Substitutions in a nanobody designed against ribonuclease P protein

The target was the ribonuclease P protein component from Eubacteriales.

Target sequence: MNKALRLTNSASFNYIYRNGTALSSPILVLFYVKAAGLKFGVSVSKKVGGSVARNKAKRRIREAIRKILPRLGGNYNYVISAREGIADASFDDILGALLSLFEKAGHLKA

Starting nanobody, numbered sequentially along the chain rather than by an antibody scheme: DVQLVESGGGLVQPGGSLRLSCAASESLSFTDLLAWYRQGPGEQRELVAVITYGGVALYADSVKGRFTISRDNAKNMVYLLMSNLRPEDTAVYYCNRIGRSPWGQGTQVTVSS

Predicted complex (target, then binder):
């Protein structure tokens, strides 16, 4: 995922947590707010495991975002929060969960 | 529980086309993503295409531009139109909801040069 698309500070994450819409699945939560551009933050629960496991989860979530990105219109800031169940999920499960949450939000373009 | 049955496979020459069908035994949830997978000889099953209830599709890089997934929610059907087939597309093709078991018998596609 392009670094220019990343949220870079805790204040931006906290703003989205406090003010955004949240949609849940068993392994992910999608938070979003309207914004001038398009940014993504990724957060992984400490319940997932140690730093190696959590970094693996972050990389896989960012790869799923990259695959979905051509179907997103922009003008939102997102946080994708991984729940502990992600440790047992395949990449396909992560991609499917995230795609479903973006569709539920109404943010996918044809 | 929902049963998914694949059909439409066969033997085809390189460059040919096939249309696979997948029939669901009952109406699917708005949240159920439907997918085609394939498993070649000695390989792991891999995701080929996925489609949302609203018709938004994603494809594996290896089939992008050649395969088209579609769904007919009223008929509980999912399709995979395969064009410009190559020998490496030879596999058993399976239809399922993302992350679900069990798997059907699949439908064999053989692309022979």
């Amino acid at each position: 995922m392009n670094k220019a698309l990343r949220l870079t500070n805790s204040a931006s994450f906290n703003y989205i947590y406090r003010n955004g819409t949240a949609l849940s699945s068993p392994i992910l939560v999608l938070f979003y707010v309207k914004a001038a551009g398009l940014k993504f933050g990724v957060s992984v629960s400490k319940k997932v495991g140690g730093s190696v496991a959590r970094n693996k989860a972050k990389r896989r979530i960012r790869e799923a975002i990259r695959k979905i990105l051509p179907r997103l219109g922009g003008n939102y800031n997102y946080v994708i929060s991984a729940r502990e169940g992600i440790a047992d999920a395949s990449f396909d499960d992560i991609l499917g969960a995230l795609l479903s949450l973006f569709e539920k939000a109404g943010h996918l373009k044809a | 529980d929902v049963q998914l049955v694949e059909s439409g496979g066969g033997l085809v020459q390189p460059g040919g086309s096939l249309r696979l069908s997948c029939a669901a035994s009952e109406s699917l949830s708005f949240t159920d993503l439907l997918a085609w997978y394939r498993q070649g000889p000695g390989e792991q099953r891999e995701l080929v295409a996925v489609i949302t209830y609203g018709g938004v599709a994603l494809y594996a890089d290896s089939v992008k531009g050649r395969f088209t997934i579609s769904r007919d929610n009223a008929k509980n059907m999912v399709y995979l139109l395969m064009s410009n087939l190559r020998p490496e597309d030879t596999a058993v093709y399976y239809c399922n909801r993302i992350g679900r078991s069990p798997w059907g018998q699949g439908t064999q596609v053989t692309v022979s040069s």

Every structure and every effect on binding described here was predicted by computation, not measured.

In trial 1, Leu33→Glu + Tyr53→Gln made predicted binding much weaker than that of the starting design. Leu33, in the binder's CDR1, had rested against Gly96, Leu99 and Ser100 on a target helix, while Tyr53 in CDR2 had only grazed target Glu103. The variant could not be placed reliably on the target. Burying a carboxylate against a largely nonpolar patch was a plausible cause, although the two substitutions were not separated.

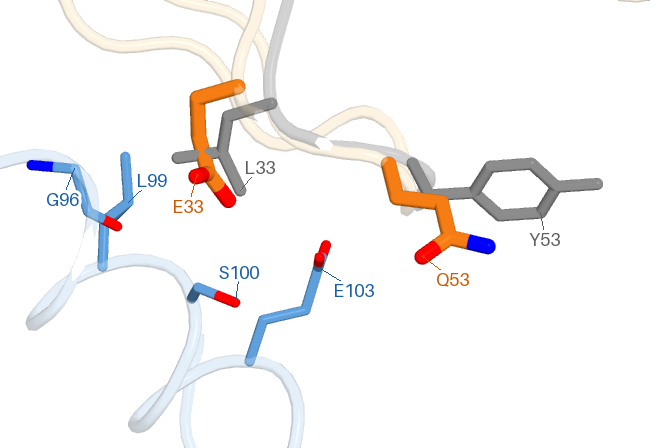
Leu33→Glu + Tyr53→Gln, with old side chains in gray, new ones in orange, and target Gly96, Leu99, Ser100 and Glu103 in blue. Each close-up shows one of several predicted models, with close polar atoms joined by dashes; a bond that most other predictions lack is treated as absent in the text.

Trial 2, Tyr53→Ala + Leu58→Arg, had a strongly negative predicted effect. Of these CDR2 residues, Tyr53 had been peripheral, whereas Leu58 had made a hydrophobic contact with target Leu99. No dependable complex emerged. A charged arginine probably suited that contact poorly, but loss of the tyrosine ring may also have mattered.

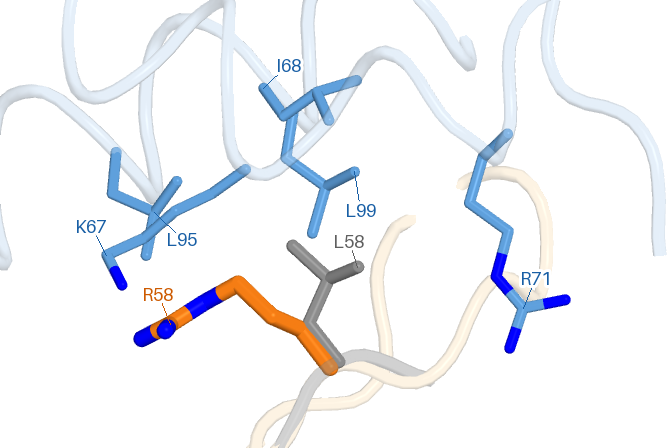
Leu58→Arg overlaid on the earlier pose, near target Lys67, Ile68, Arg71 and Leu99.

Predicted binding was weaker with Leu33→Val in trial 3. Valine kept the hydrophobic character of the leucine that had touched target Gly96, Leu99 and Ser100, but it is shorter, and the binding geometry became uncertain. In this background, the extra reach of leucine may have helped to seat the binder.

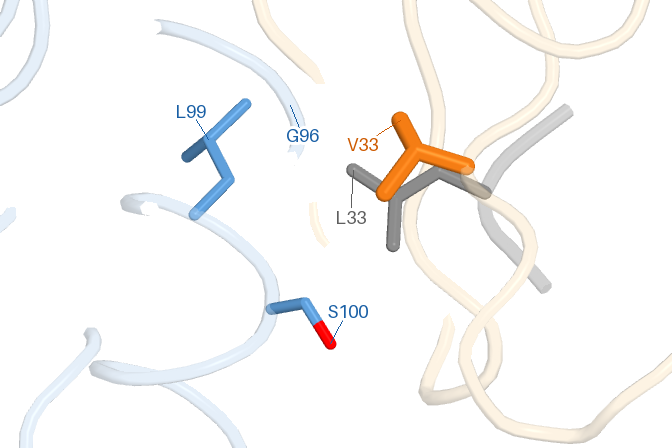
Leu33→Val beside target Gly96, Leu99 and Ser100.

In trial 4, Ile98→Leu weakened predicted binding considerably. The CDR3 isoleucine had lain against target Asp92 and Gly96, and the variant had no well-defined position. Since the two side chains differ only in branching, shape seemed to matter in this background. The starting design remained the running best.

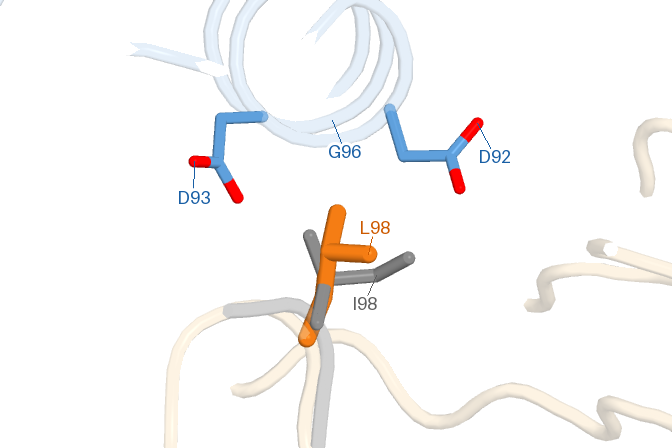
Ile98→Leu overlaid on the earlier pose, near target Asp92, Asp93 and Gly96.

Trial 5 introduced Gly54→Tyr, and the predicted effect was strongly negative. Gly54 in CDR2 had formed a hydrogen bond through its backbone to target Glu103. A bulky ring might have disturbed this part of the loop, but the modelled complex was too uncertain to show how.

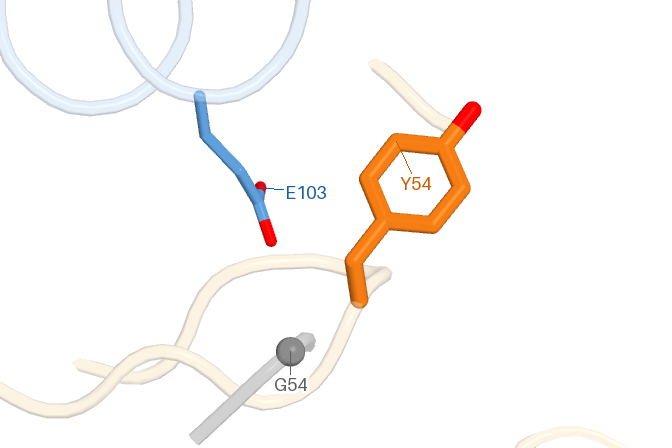
Gly54→Tyr beside target Glu103.

With Gly54→Arg in trial 6, predicted binding was stronger. Arg54 preserved the backbone hydrogen bond to target Glu103 and also lay against that residue, adding a contact that glycine had lacked. Its long, flexible side chain and positive charge probably complemented the acidic glutamate. This variant became the running best.

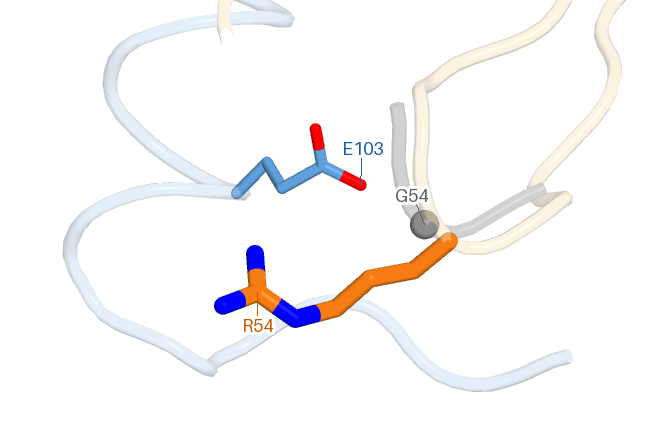
Gly54→Arg beside target Glu103.

Thr52→Arg, in trial 7, left predicted binding far weaker than that of the new running best. Thr52 in CDR2 had touched target Leu99 and Glu103 and formed a hydrogen bond to the latter. The variant lacked a credible binding mode. Despite its complementary charge, arginine was probably too large for a site that the compact threonine had filled.

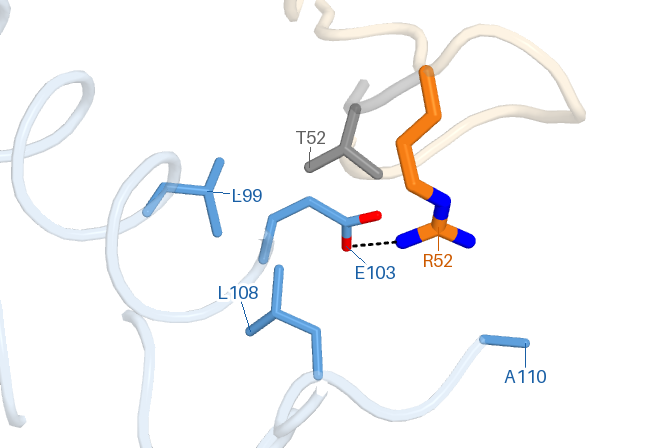
Thr52→Arg among target Leu99, Glu103, Leu108 and Ala110.

Trial 8 combined Thr31→Ser + Tyr53→Lys + Ala57→Tyr, with a large negative predicted effect. Thr31 in CDR1 and Tyr53 had made only marginal contact with target Ser100 and Glu103, respectively, while the backbone of Ala57 in CDR2 had hydrogen-bonded to target Arg71. Tyrosine may have crowded that bond, but without a reliable structure or separate substitutions the cause stayed unresolved.

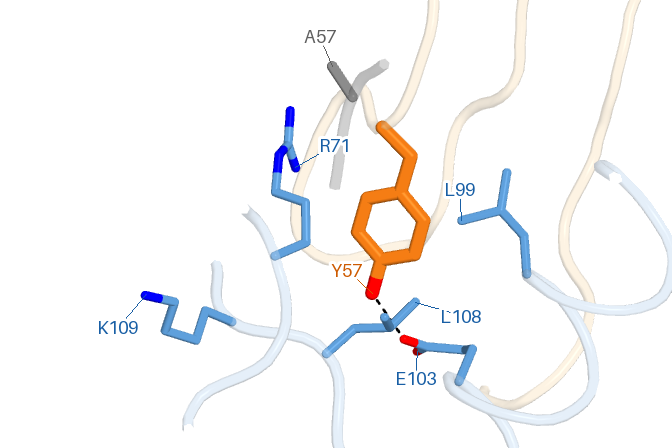
Ala57→Tyr with target Arg71, Leu99, Glu103, Leu108 and Lys109.

In trial 9, Thr52→Val gave much weaker predicted binding. Valine resembles threonine in size and branching but carries a methyl group in place of the hydroxyl, so its side chain cannot hydrogen-bond to target Glu103. The binder's placement became uncertain. Together with trial 7, this suggested that position 52 needed both small size and a polar group.

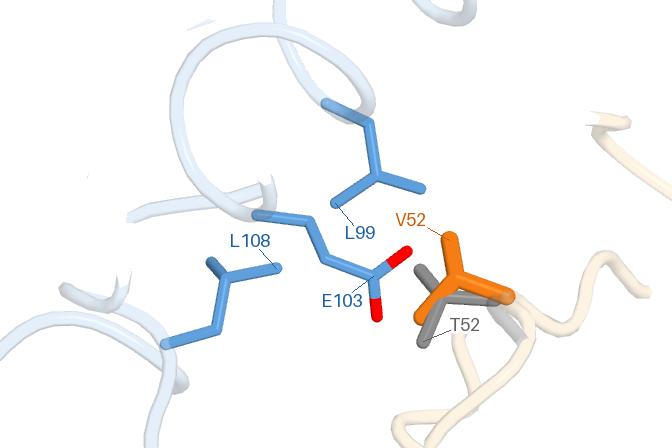
Thr52→Val overlaid on the earlier pose, near target Leu99, Glu103 and Leu108.

The predicted effect of Ile98→Leu + Arg100→Lys in trial 10 was positive. Ile98 had only skimmed target Asp92 and Gly96 in the running best, whereas Leu98 settled against Gly96. Neither residue at position 100, also in CDR3, held a steady contact. In the binder's framework, Tyr37 gained packing and a hydrogen bond with target Asp92, while Leu47 lost its contact there. Because Ile98→Leu alone had been unfavorable in trial 4, the difference presumably involved Lys100, the inherited Arg54, or both. Both new substitutions were carried forward.

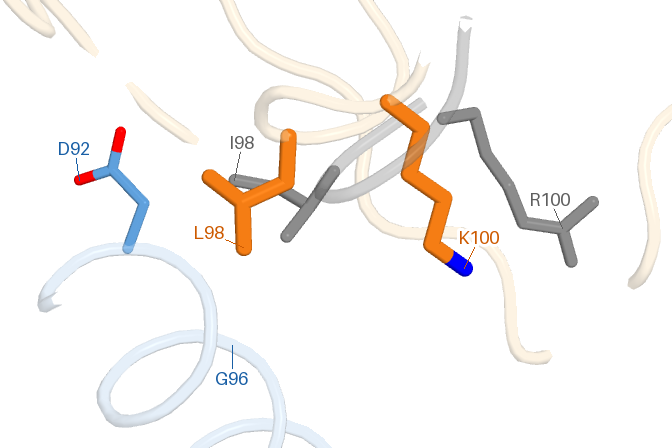
Ile98→Leu + Arg100→Lys with target Asp92 and Gly96.

Trial 11, Leu33→Thr + Thr52→Ile + Arg54→Gln, sharply weakened predicted binding. Leu33 had covered target Gly96 and Leu99, and both Thr52 and Arg54 had hydrogen-bonded to target Glu103, with Arg54 by now also reaching its backbone. No trustworthy arrangement was found. The variant gave up nonpolar surface at 33, a hydroxyl at 52 and a charge at 54, any of which could have contributed.

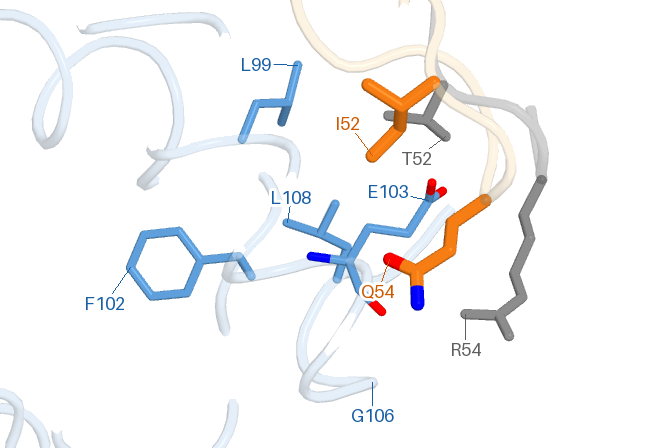
Arg54→Gln + Thr52→Ile overlaid on the earlier pose, near target Leu99, Phe102, Glu103 and Leu108.

Predicted binding was also much weaker in trial 12, with Leu33→Phe + Arg54→Tyr + Ala57→Ser. Phe33 reached target Ser100 as well as Gly96 and Leu99, Ser57 added a hydrogen bond to target Arg71, and Leu98 met target Leu95. However, Tyr54 lay against Glu103 without arginine's hydrogen bonds, binder Val50 lost contact with Leu99, and Thr52 no longer packed against Leu99 or Glu103. The added contacts apparently did not compensate for this loosening of CDR2.

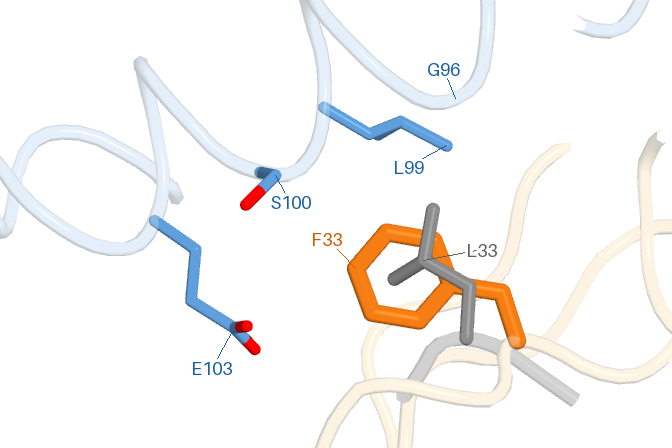
Leu33→Phe beside target Gly96, Leu99, Ser100 and Glu103.

Arg54→Val alone, in trial 13, had a strongly negative predicted effect. It removed the long, charged side chain that had lain along target Glu103, and the complex was no longer well defined. Valine offers no polar group, and its branching close to the backbone may also have strained the loop.

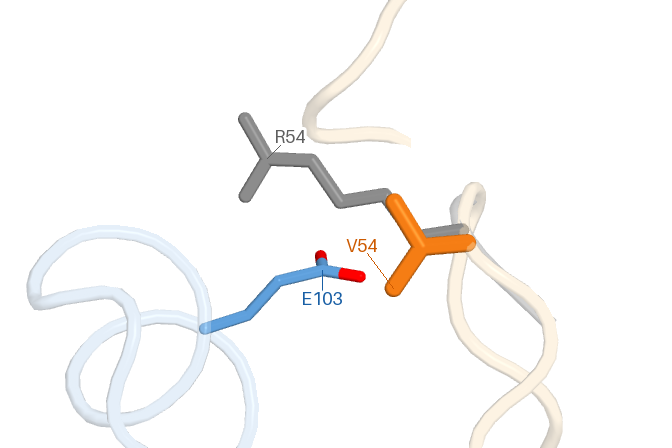
Arg54→Val beside target Glu103.

In trial 14, Leu33→Arg made predicted binding far weaker. Arg33 still touched target Leu99 and formed a hydrogen bond to Ser100, but the contact with Gly96 disappeared and the binder shifted on the target. Accommodating a long, charged group so close to the helix probably cost more than the new bond returned.

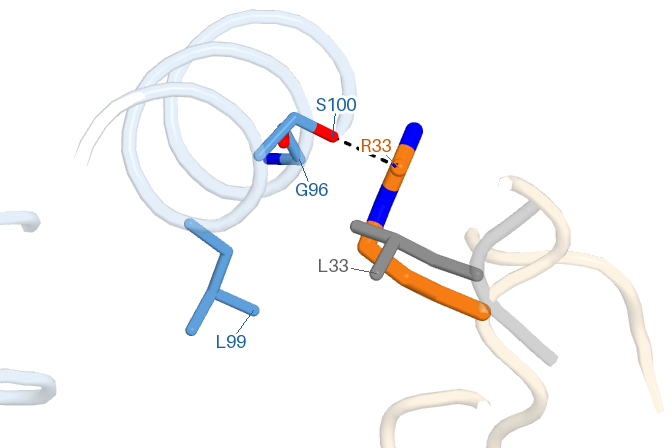
Leu33→Arg beside target Gly96, Leu99 and Ser100.

Trial 15 paired Phe30→Ile + Leu58→Arg, and the predicted effect was again strongly negative. Phe30 in CDR1 had only brushed target Glu103, whereas Leu58 had nestled among target Lys67, Ile68 and Leu99. The variant's position was unreliable. As in trial 2, Arg58 was the likelier cause, since it brought positive charge to a hydrophobic patch bordered by target Lys67 and Arg71, but neither trial isolated it.

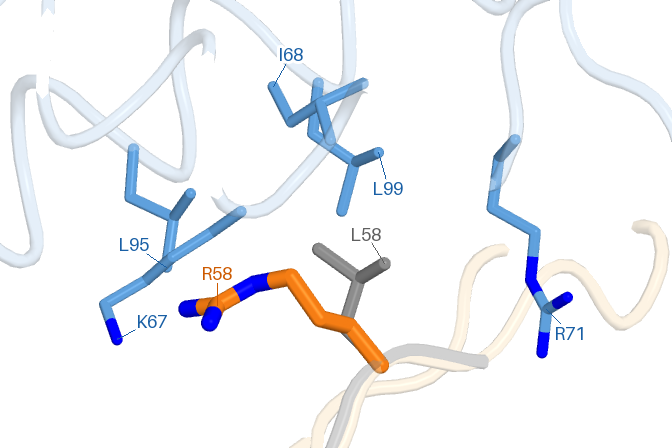
Leu58→Arg overlaid on the earlier pose, near target Lys67, Ile68, Arg71, Leu95 and Leu99.

Much weaker predicted binding followed Arg54→Trp + Leu58→Phe in trial 16. Rigid aromatic groups replaced both the arginine that had bonded to target Glu103 and the leucine that had fitted against target Lys67, Ile68 and Leu99. Either ring could have been too bulky, and the model gave no settled geometry to distinguish them.

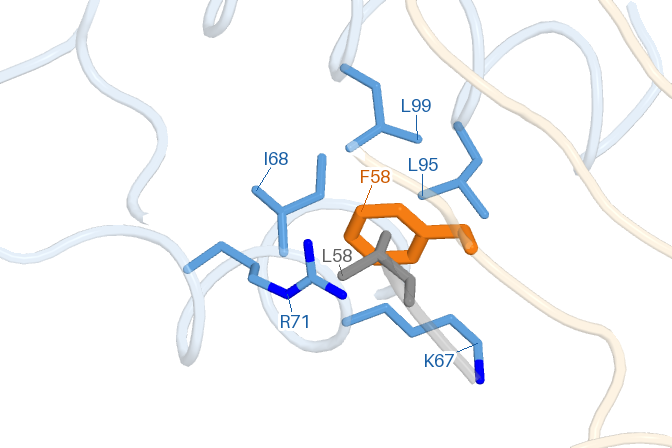
Leu58→Phe among target Lys67, Ile68, Arg71, Leu95 and Leu99.

Trial 17 repeated Leu33→Val, and this time predicted binding was stronger. Val33 kept the contact with target Leu99 but not Gly96. Elsewhere, the backbone of binder Tyr53 gained a hydrogen bond to target Glu103 and Leu98 reached target Leu95, while Val50 lost contact with Leu99. Unlike in trial 3, the binder already carried Arg54, Leu98 and Lys100, and in that setting a smaller side chain may have let the neighboring loops settle closer. Val33 joined the running best.

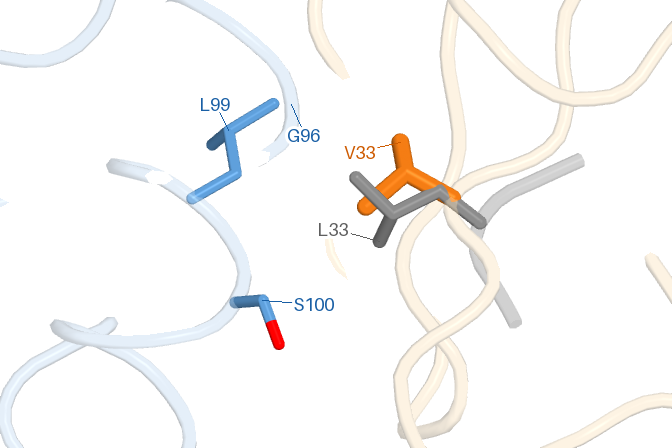
Leu33→Val with target Gly96, Leu99 and Ser100.

In trial 18, Phe30→Glu + Thr31→Asp + Leu34→Met had a positive predicted effect. Within CDR1, Asp31 formed a salt bridge with target Lys104, where threonine had merely grazed Ser100. Glu30 touched target Glu103 only lightly, and Met34, like the former Phe30 and Leu34, had no persistent contact. Binder Lys100 also gained a salt bridge with target Asp93. These charge pairs plausibly explained the gain, although no single substitution could be credited. All three were retained.

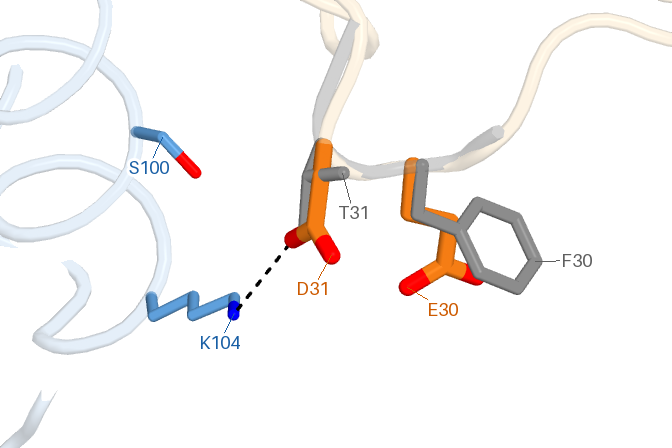
Thr31→Asp + Phe30→Glu with target Ser100 and Lys104.

The design from trial 18 was the best overall, with much stronger predicted binding than the starting nanobody and a confidently modelled interface. It carried Phe30→Glu + Thr31→Asp + Leu33→Val + Leu34→Met + Gly54→Arg + Ile98→Leu + Arg100→Lys.

Final sequence: DVQLVESGGGLVQPGGSLRLSCAASESLSEDDVMAWYRQGPGEQRELVAVITYRGVALYADSVKGRFTISRDNAKNMVYLLMSNLRPEDTAVYYCNRLGKSPWGQGTQVTVSS

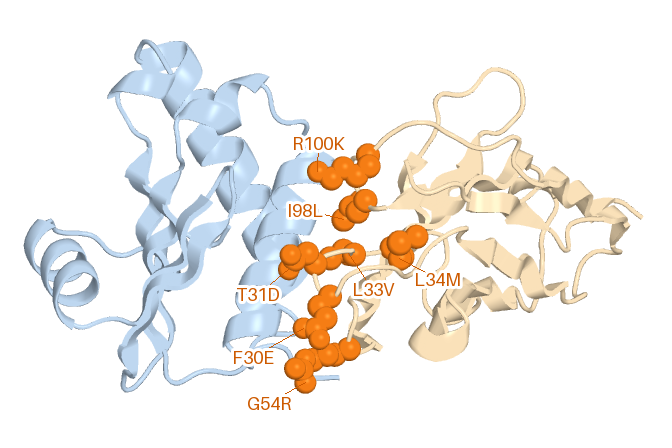
The final complex, with the target in pale blue, the binder in pale orange and side chains that differ from the start as orange spheres.

Overall, the predictions favored a binder that covered the target helix from Asp92 to Lys104 with an aliphatic center and polar edges. In the final model, binder Val33 lay against target Gly96 and Leu99, Leu58 against Ile68 and Leu99, Leu98 against Asp92, Leu95 and Gly96, and Val56 against Arg71 and Leu108. Target Glu103 anchored CDR2 through hydrogen bonds with Thr52 and the backbones of Tyr53 and Arg54, and the preferred side chains there were a small hydroxyl-bearing one at 52 and a flexible, positive one at 54. Around this center, the favored design paired an acidic residue at 31 with target Lys104, a basic residue at 100 with target Asp93, Tyr37 with target Asp92, and the backbone of Ala57 with target Arg71.

The predictions disfavored valine or arginine at binder position 52, tyrosine or valine at 54, and arginine at 33. Glutamate, threonine or phenylalanine at 33 and arginine or phenylalanine at 58 also appeared best avoided, although they were seen only in combinations. Valine at 33 and leucine at 98 were each unfavorable in the starting design yet present in the best one, so the predictions favored modest aliphatic side chains at these positions, with the exact shape depending on the rest of the interface.